User: The target is a DUF1330 domain-containing protein from Roseivirga.

Target sequence: MHINPTPEQQQQFMKMPDLGPVFMINMLKFKTDGLAKYQAYMKAVAPLIAEVGAELVWSGQPLSILIGPTDETLWDAVLIVKYPNKMALAQLGGHPDYPGHLRTDALVDSRLIATTELSLL

Starting nanobody sequence: QVQLQESGGGLVQAGGSLRLSCAASGRTDNILQMGWYRQAPGKERELVATIDDEGSLNYADSVRGRFTIARDNAKNTVYLQMNSLNPEDTAVYYCNALLIDDDDGEFKSYWGQGTQVTVSS

Predicted complex (target, then binder):
């Protein structure tokens, strides 16, 4: 069960070099009625996301695990939010109006992975 | 705790220039980033420019090439030089500082009271 970053994870995030835009990969597992609660969180946080220059790039509902363990359960939602840099994410999380309790109330588990662009072609 | 004091706003004709200043006071030794945001009437507050403690800069696309942010670390002051102003730049400009709170290790964002910039046609 992982909903909020640990102090160690926050420290490692801050030590990361500034490599330009950061794409945050969110994997979410909802409580009962958690989708509606998460939608309320997204509505409340949307102005702050825009303020720091971030953007919801994509959101999807997992359908099946096509490759993976046969006993693995699906995540309920996957989101990609693009931030102009690591400081934009820190600014969002540190914002006095950040509605963090709404996110916590929606989730039983999550993963949040910081990525940068990788050229494969 | 950090206090931010903006100055330098005012009325200017299109094509003119203004320089905004923001002085930080209080517990300033943990400031990670300082910057400027603006809010036009009826719109969400948006990022204009930021400078972090490593000197990395970020500008909104709408001001790139016209605005320049600079920081005087000895005075904990940031400046925003605004050139080639047009009426779309009319807004309240807010100074912002992002820091890590020594007491709980959390990110904290502090805002100034804002300074009005009005660009007449």
């Amino acid at each position: 069960m992982h909903i909020n970053p640990t102090p160690e994870q926050q420290q490692q995030f801050m030590k990361m070099p500034d490599l330009g835009p950061v794409f945050m990969i969110n994997m979410l597992k909802f409580k009962t009625d958690g989708l509606a609660k998460y939608q309320a969180y997204m509505k409340a946080v949307a102005p702050l996301i825009a303020e720091v220059g971030a953007e919801l790039v994509w959101s999807g509902q997992p359908l099946s695990i096509l490759i993976g363990p046969t006993d693995e359960t699906l995540w309920d939602a996957v989101l990609i939010v693009k931030y102009p840099n690591k400081m934009a994410l820190a600014q969002l999380g540190g914002h006095p109006d950040y509605p963090g309790h709404l996110r916590t109330d929606a989730l039983v588990d999550s993963r949040l992975i910081a990525t940068t662009e990788l050229s494969l072609l | 705790q950090v206090q931010l004091q903006e100055s330098g706003g005012g009325l200017v004709q299109a094509g003119g220039s203004l320089r905004l200043s923001c002085a930080a006071s209080g517990r300033t030794d943990n400031i990670l980033q300082m910057g400027w945001y603006r809010q036009a009437p009826g719109k969400e507050r948006e990022l204009v420019a930021t400078i972090d403690d490593e000197g990395s800069l970020n500008y909104a696309d709408s001001v790139r090439g016209r605005f320049t942010i600079a920081r005087d670390n000895a005075k904990n002051t940031v400046y925003l030089q605004m050139n080639s102003l047009n009426p779309e730049d009319t807004a309240v400009y807010y100074c912002n500082a992002l820091l890590i709170d020594d007491d709980d290790g959390e990110f904290k964002s502090y805002w100034g009271q804002g300074t009005q910039v009005t660009v007449s046609s």

Advisor: All structures and binding effects here are computed predictions, with no experimental measurements behind them.

User: What does F107M do in the nanobody?

Advisor: It is predicted to be neutral, so the starting design remains the parent. F107, numbered sequentially along the chain, sits in CDR3 and packs against the target's M14 and A90. Methionine keeps only the M14 contact, which suggests that a flexible hydrophobic side chain can stand in for the ring.

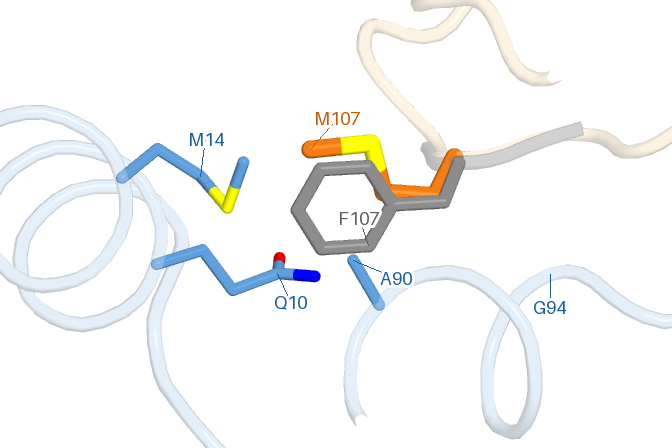
F107M near target Q10, M14, A90 and G94, with the old side chain gray, the new one orange and target residues blue. Dashes in these pictures mark polar contacts in a single prediction; only those that persist from model to model count as bonds in the text.

User: What about D52L+L98V+F107W?

Advisor: A large loss is predicted. In the parent, D52 in CDR2 touches target M87 and lies near the like charge of target D18, while L98 in CDR3 rests on target A90 and Q91. The mutant has no reliable pose, so there are no new contacts to compare. Reshaping neighboring hydrophobic positions 98 and 107 may outweigh any relief of charge repulsion.

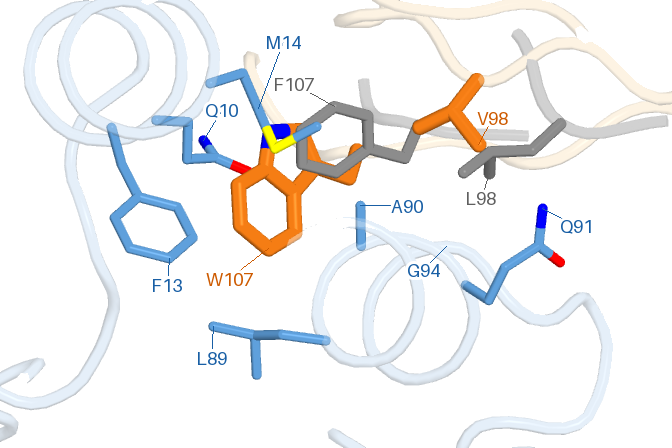
F107W and L98V beside target F13, M14, A90 and Q91.

User: How does L32M+N96F+E106H compare?

Advisor: It is expected to reduce affinity, and the pose shifts. Residue 32 in CDR1 moves from target M87 to Q11 and M14. In CDR3, F96 trades a hydrogen bond to target Q91 for packing on M87 and Q91, and H106 meets target N4 instead of grazing Q10. The binder's I100 and F107 gain contacts, but its framework loses a backbone hydrogen bond from L47 to target E51 and the packing of E44 on target P47. The new contacts apparently fail to compensate.

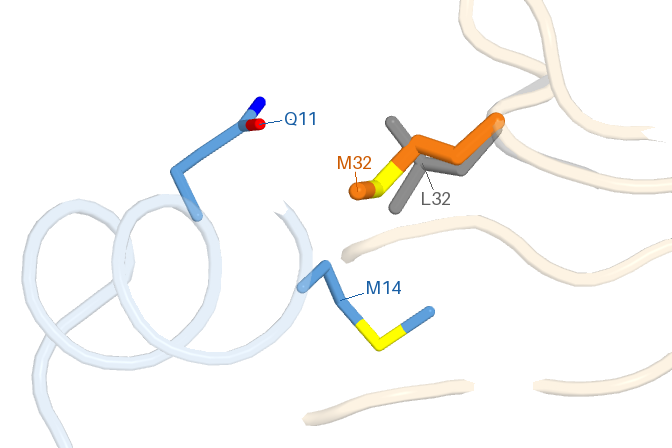
L32M near target Q11 and M14, with the two designs superimposed.

User: And L98D+F107Y+S109Y?

Advisor: This mutant is computed to be strongly unfavorable, with no dependable placement on the target. The parent's S109, in CDR3, hydrogen bonds to target Q91 and pairs backbone to backbone with G94. Tyrosine may crowd that close approach, and D98 puts a charge where leucine covered target A90, but the effects cannot be separated.

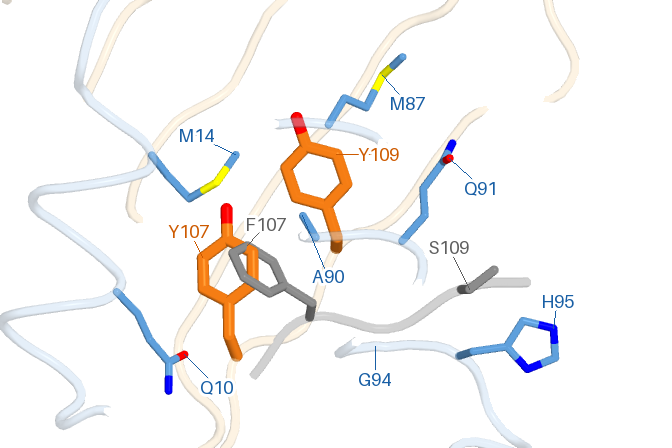
F107Y and S109Y among target M14, A90, Q91 and G94.

User: What happens with D53E+G105F+S109L?

Advisor: Little change in affinity is predicted, and the parent stays. Residue 53 in CDR2 loses a faint contact with target M87, while F105 in CDR3 gains packing on target P7 and Q11. L109 keeps the backbone bond to target G94 and lies against Q91 and H95, giving up serine's hydrogen bond. The binder's Q33 replaces N96 as a hydrogen-bond partner of target Q91, and the framework contacts of E44 and L47 disappear. Gains and losses seem to cancel.

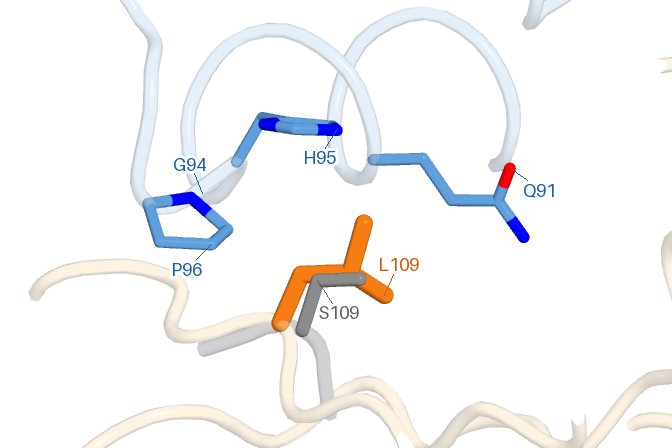
S109L beside target Q91, G94, H95 and P96.

User: What does I100Q do by itself?

Advisor: It is predicted to improve binding greatly, and this mutant becomes the parent. I100 in CDR3 makes no stable contact, whereas glutamine brushes target Q10, Q11 and M14; the binder's E44 also leaves target P47. Such light contacts do not explain so large a change, though a polar amide plausibly suits this glutamine-rich helix better than isoleucine.

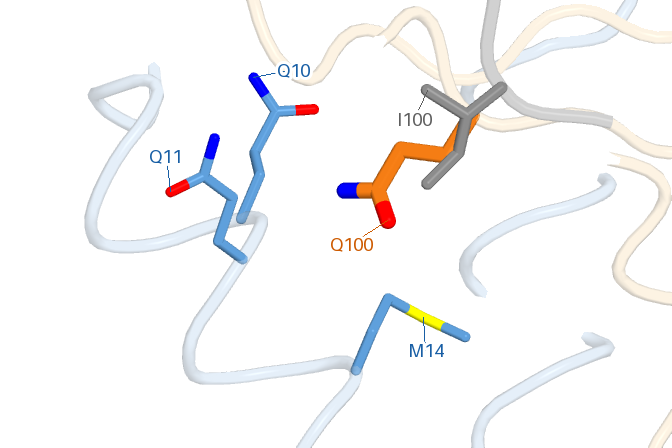
I100Q near target Q10, Q11 and M14.

User: How does E106D+F107Y+S109A fare on that parent?

Advisor: A gain is predicted, and all three replacements are carried forward. D106 hydrogen bonds to target Q10, which glutamate only grazed. Y107 retains the ring's packing on target Q10, M14 and A90 and adds a hydrogen bond to the Q10 backbone. A109 drops the bond to target Q91 but keeps the backbone pairing with G94.

The binder's G105 and Q100 now engage target Q10 and Q11, and its L32 reaches target M14, while its D52 and S56 lose contacts with target M87 and D18, respectively. The polar network around Q10 is a likely reason for the gain, though no single replacement can be credited.

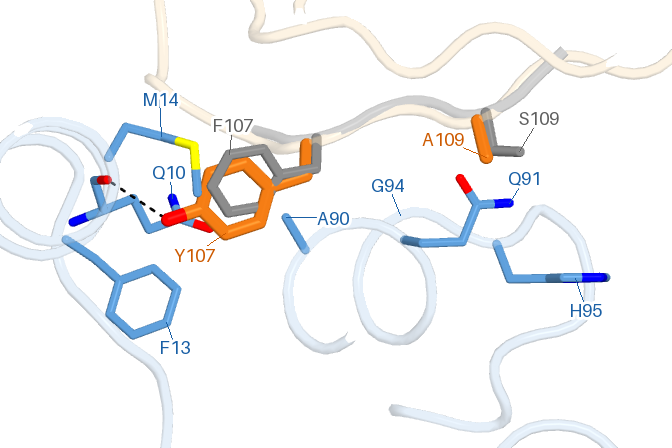
F107Y and S109A with target Q10, M14, A90, Q91 and G94.

User: What is the effect of D52L+Q100L+D106H?

Advisor: The combination is predicted to be highly deleterious, and its pose is too uncertain to read. In the parent, Q100 hydrogen bonds to the backbone of target Q10 and packs on Q11, and D106 also bonds to Q10. Leucine has no polar group to offer, and histidine changes both shape and charge, so that network probably suffers. D52L again removes the charge near target D18, with no separable effect.

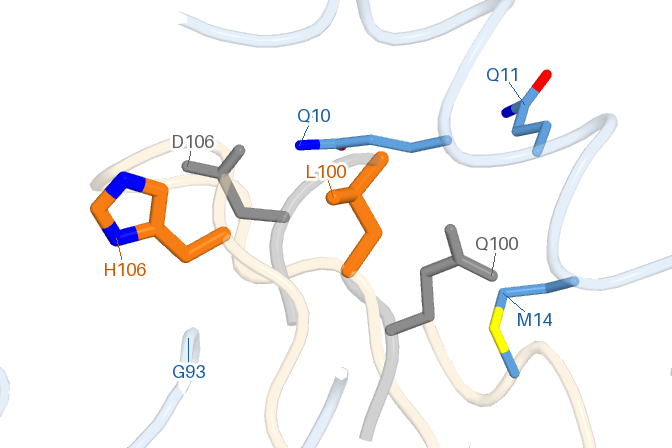
Q100L and D106H near target Q10, Q11 and M14.

User: And Y107K alone?

Advisor: Affinity is expected to fall sharply, and no trustworthy pose emerges. Lysine removes the ring that covers target M14 and A90, along with the hydroxyl suited to the Q10 backbone. Since phenylalanine and methionine were both tolerated in the starting design, placing a charge on this hydrophobic patch is the likelier problem.

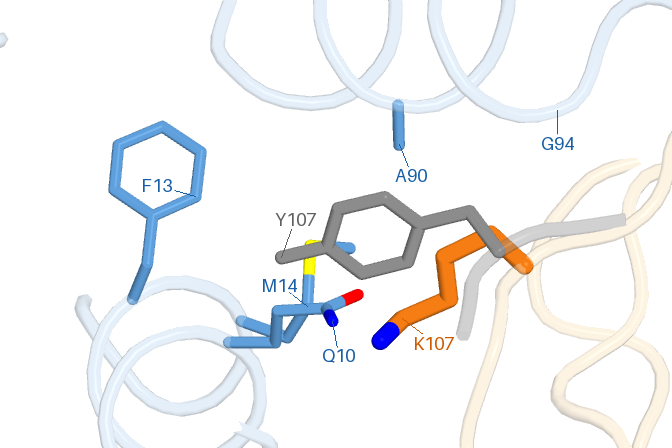
Y107K beside target Q10, F13, M14 and A90.

User: What about L98V+D104A+Y107W?

Advisor: These replacements are predicted to impair binding severely. V98 touches the same target residues as leucine, M87, A90 and Q91, and A104 in CDR3 still skims target P7 but no longer Q10. W107 extends its packing to target F13 and L89, yet tyrosine's bond to the Q10 backbone vanishes, as do the bonds to Q10 from the binder's G105 and D106. Broader hydrophobic contact seems a poor exchange for that network.

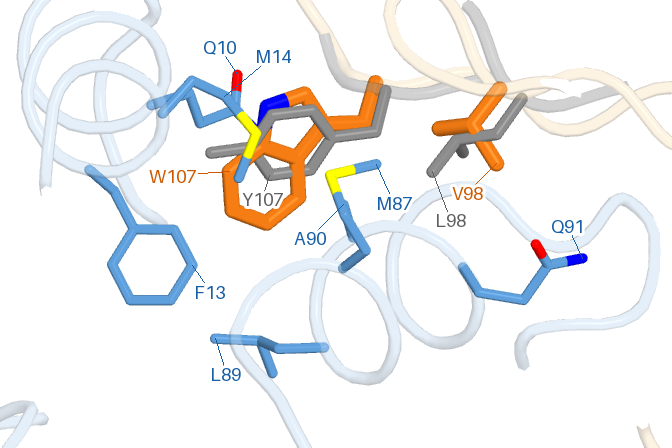
Y107W and L98V among target Q10, F13, M14, L89 and A90.

User: How does L32Y+E54Y+G105A turn out?

Advisor: The prediction is a large loss, without a credible pose. The parent's L32 packs on target M14 and M87, where tyrosine may be too bulky. G105 bonds to target Q10 through its backbone, possibly in a conformation that alanine disfavors. E54 in CDR2 has no lasting contact to lose, and the cause remains unresolved.

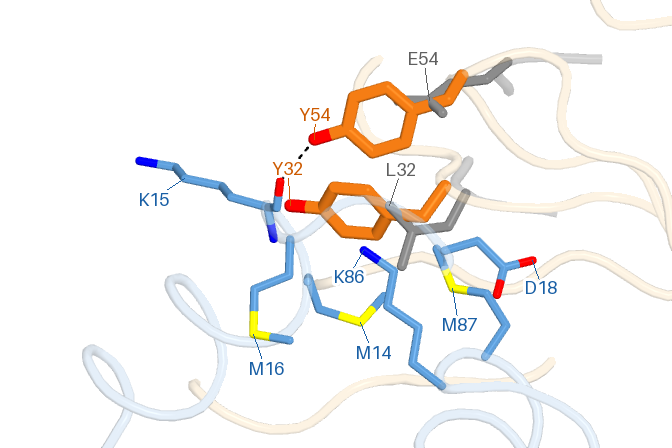
L32Y and E54Y near target M14, D18, K86 and M87.

User: What does D52S+L98F+Y107N give?

Advisor: It is computed to be very unfavorable, and the binder cannot be placed reliably. Serine removes the charge near target D18, but phenylalanine adds bulk against target A90 and Q91, and asparagine is probably too short and polar to replace the ring on target M14. The CDR3 replacements are plausible culprits.

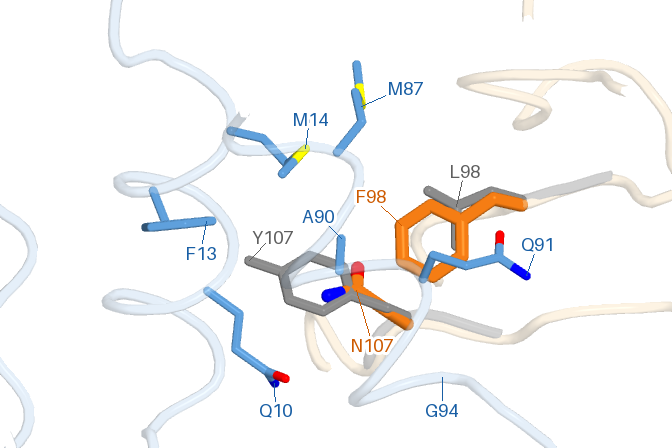
Y107N and L98F near target M14, M87, A90 and Q91, with the two designs superimposed.

User: And Q33N+D52S+N58H?

Advisor: This set is predicted to be beneficial, making it the new parent. N33 in CDR1 keeps glutamine's packing on target M87. S52 lightly touches M87 and ends the like-charge pairing with target D18, to which the binder's S56 hydrogen bonds again. H58 in CDR2 packs on target P84, where asparagine only brushed N85, and framework L47 adds contact with target V52. Charge relief and extra packing may both contribute. The result also suggests that D52S was not the main problem in the previous mutant.

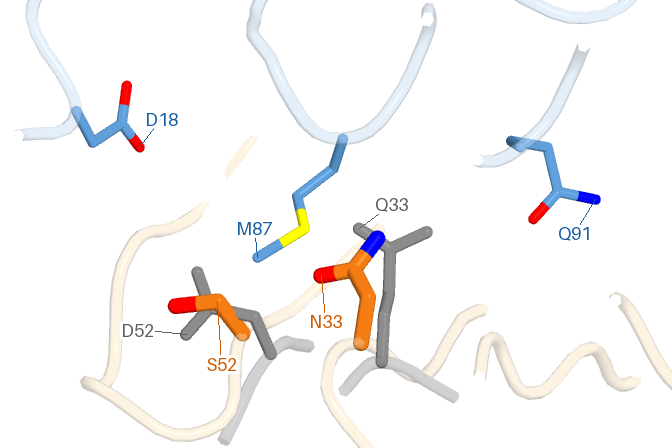
Q33N and D52S beside target D18, M87 and Q91.

User: What follows from N96H+D104F+D106N?

Advisor: Affinity is expected to drop substantially, and the binder adopts a different pose. H96 loses asparagine's hydrogen bond to target Q91 and N106 loses aspartate's to target Q10, with neither finding a stable partner. F104, previously a marginal position, packs on target Q10 and G93 and bonds to Q10 through its backbone. That apparently cannot make up for the original polar contacts.

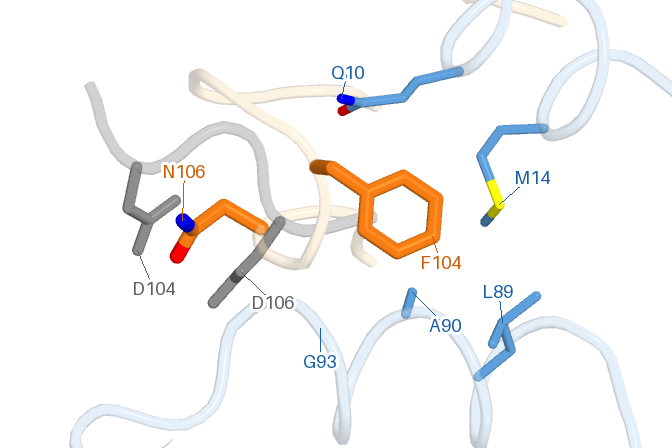
D104F and D106N near target Q10, A90 and G93, with the two designs superimposed.

User: How about L32V+N96R+D106V?

Advisor: A severe loss is predicted, leaving no well-defined pose. V32 has less reach toward target M14 and M87, R96 is far longer than the asparagine that bonds to target Q91, and the V106 side chain cannot hydrogen bond to target Q10. Any of these could be responsible.

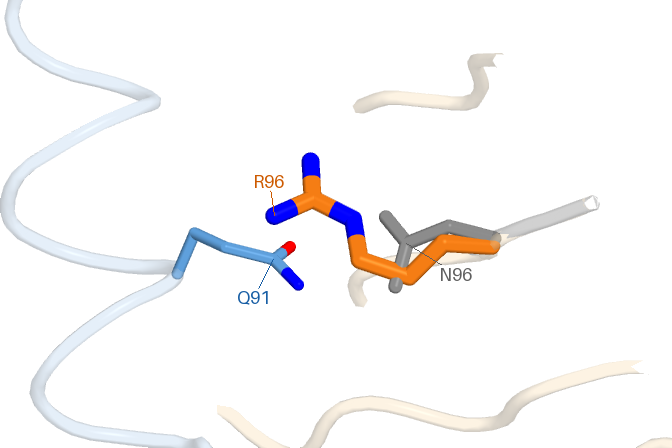
N96R beside target Q91, with the two designs superimposed.

User: What does A109I do alone?

Advisor: It is predicted to be strongly deleterious. The pose changes, and residue 109 lies on target M87 instead of pairing with the backbone of G94. Leucine preserved that pairing in an earlier mutant, so size alone is an unlikely explanation. Isoleucine's branching next to the backbone may obstruct the close approach.

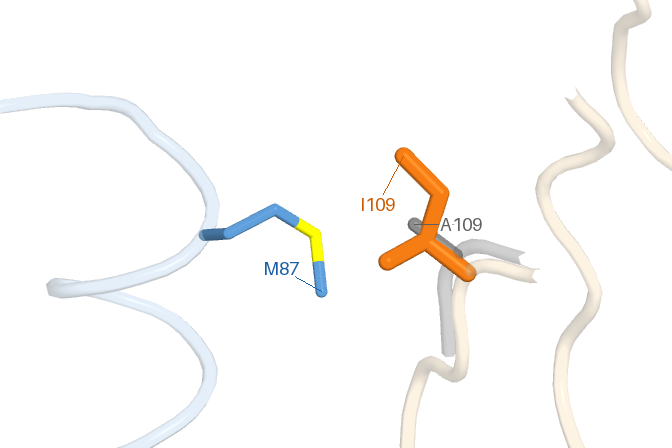
A109I near target M87, with the two designs superimposed.

User: And L98Y+D102Q+Y107T?

Advisor: The mutant is predicted to impair binding greatly, with no convincing pose. D102 in CDR3 only grazes target Q11, so the other replacements are likelier causes. Y98 puts a large polar ring where leucine fits against target A90 and Q91, and T107 probably cannot span target Q10, M14 and A90.

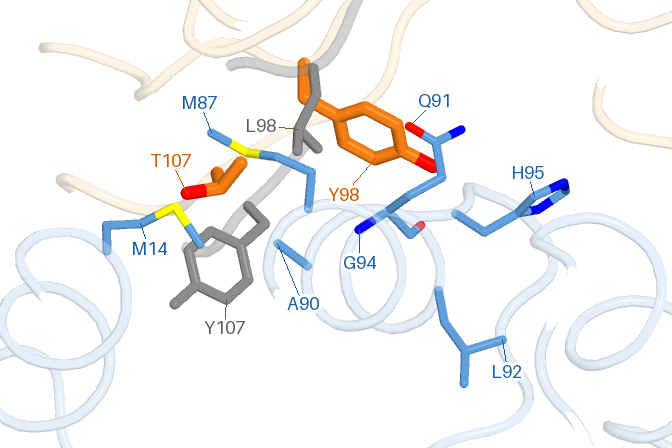
Y107T and L98Y near target M14, A90, Q91 and G94, with the two designs superimposed.

User: Which design is best overall, and what does this target want from a binder?

Advisor: The best carries Q33N+D52S+N58H+I100Q+E106D+F107Y+S109A, with a confidently modelled interface and a large predicted gain over the start.

Final sequence: QVQLQESGGGLVQAGGSLRLSCAASGRTDNILNMGWYRQAPGKERELVATISDEGSLHYADSVRGRFTIARDNAKNTVYLQMNSLNPEDTAVYYCNALLQDDDDGDYKAYWGQGTQVTVSS

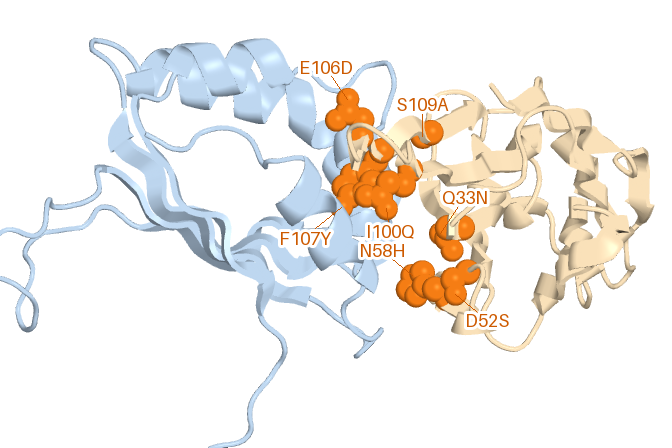
The whole final complex, with the target pale blue, the binder pale orange and side chains that differ from the start as orange spheres.

The predictions favor a CDR3 that surrounds target Q10 with hydrogen bonds, from Q100, D106, Y107 and the backbone of G105. Position 107 also needs a nonpolar surface for target M14 and A90, and tyrosine serves both roles. Leucines at binder positions 32 and 98 cover target M14, M87, A90 and Q91, while the binder's N96 bonds to Q91. Every mutant altering these three positions is predicted to lose affinity, although none changes one alone.

Binder position 109 should preserve backbone pairing with target G94, as alanine does. In CDR2, the predictions favor a small, uncharged residue at 52, with S56 bonding to target D18 and H58 resting on target P84. The framework matters too: Y37, R45, L47 and W111 gather around target E51, with R45 forming a salt bridge.

The clearest things to avoid are lysine at binder position 107 and isoleucine at 109, each a large predicted loss by itself. The predictions also argue against added bulk that gains packing at the expense of the hydrogen bonds to target Q10.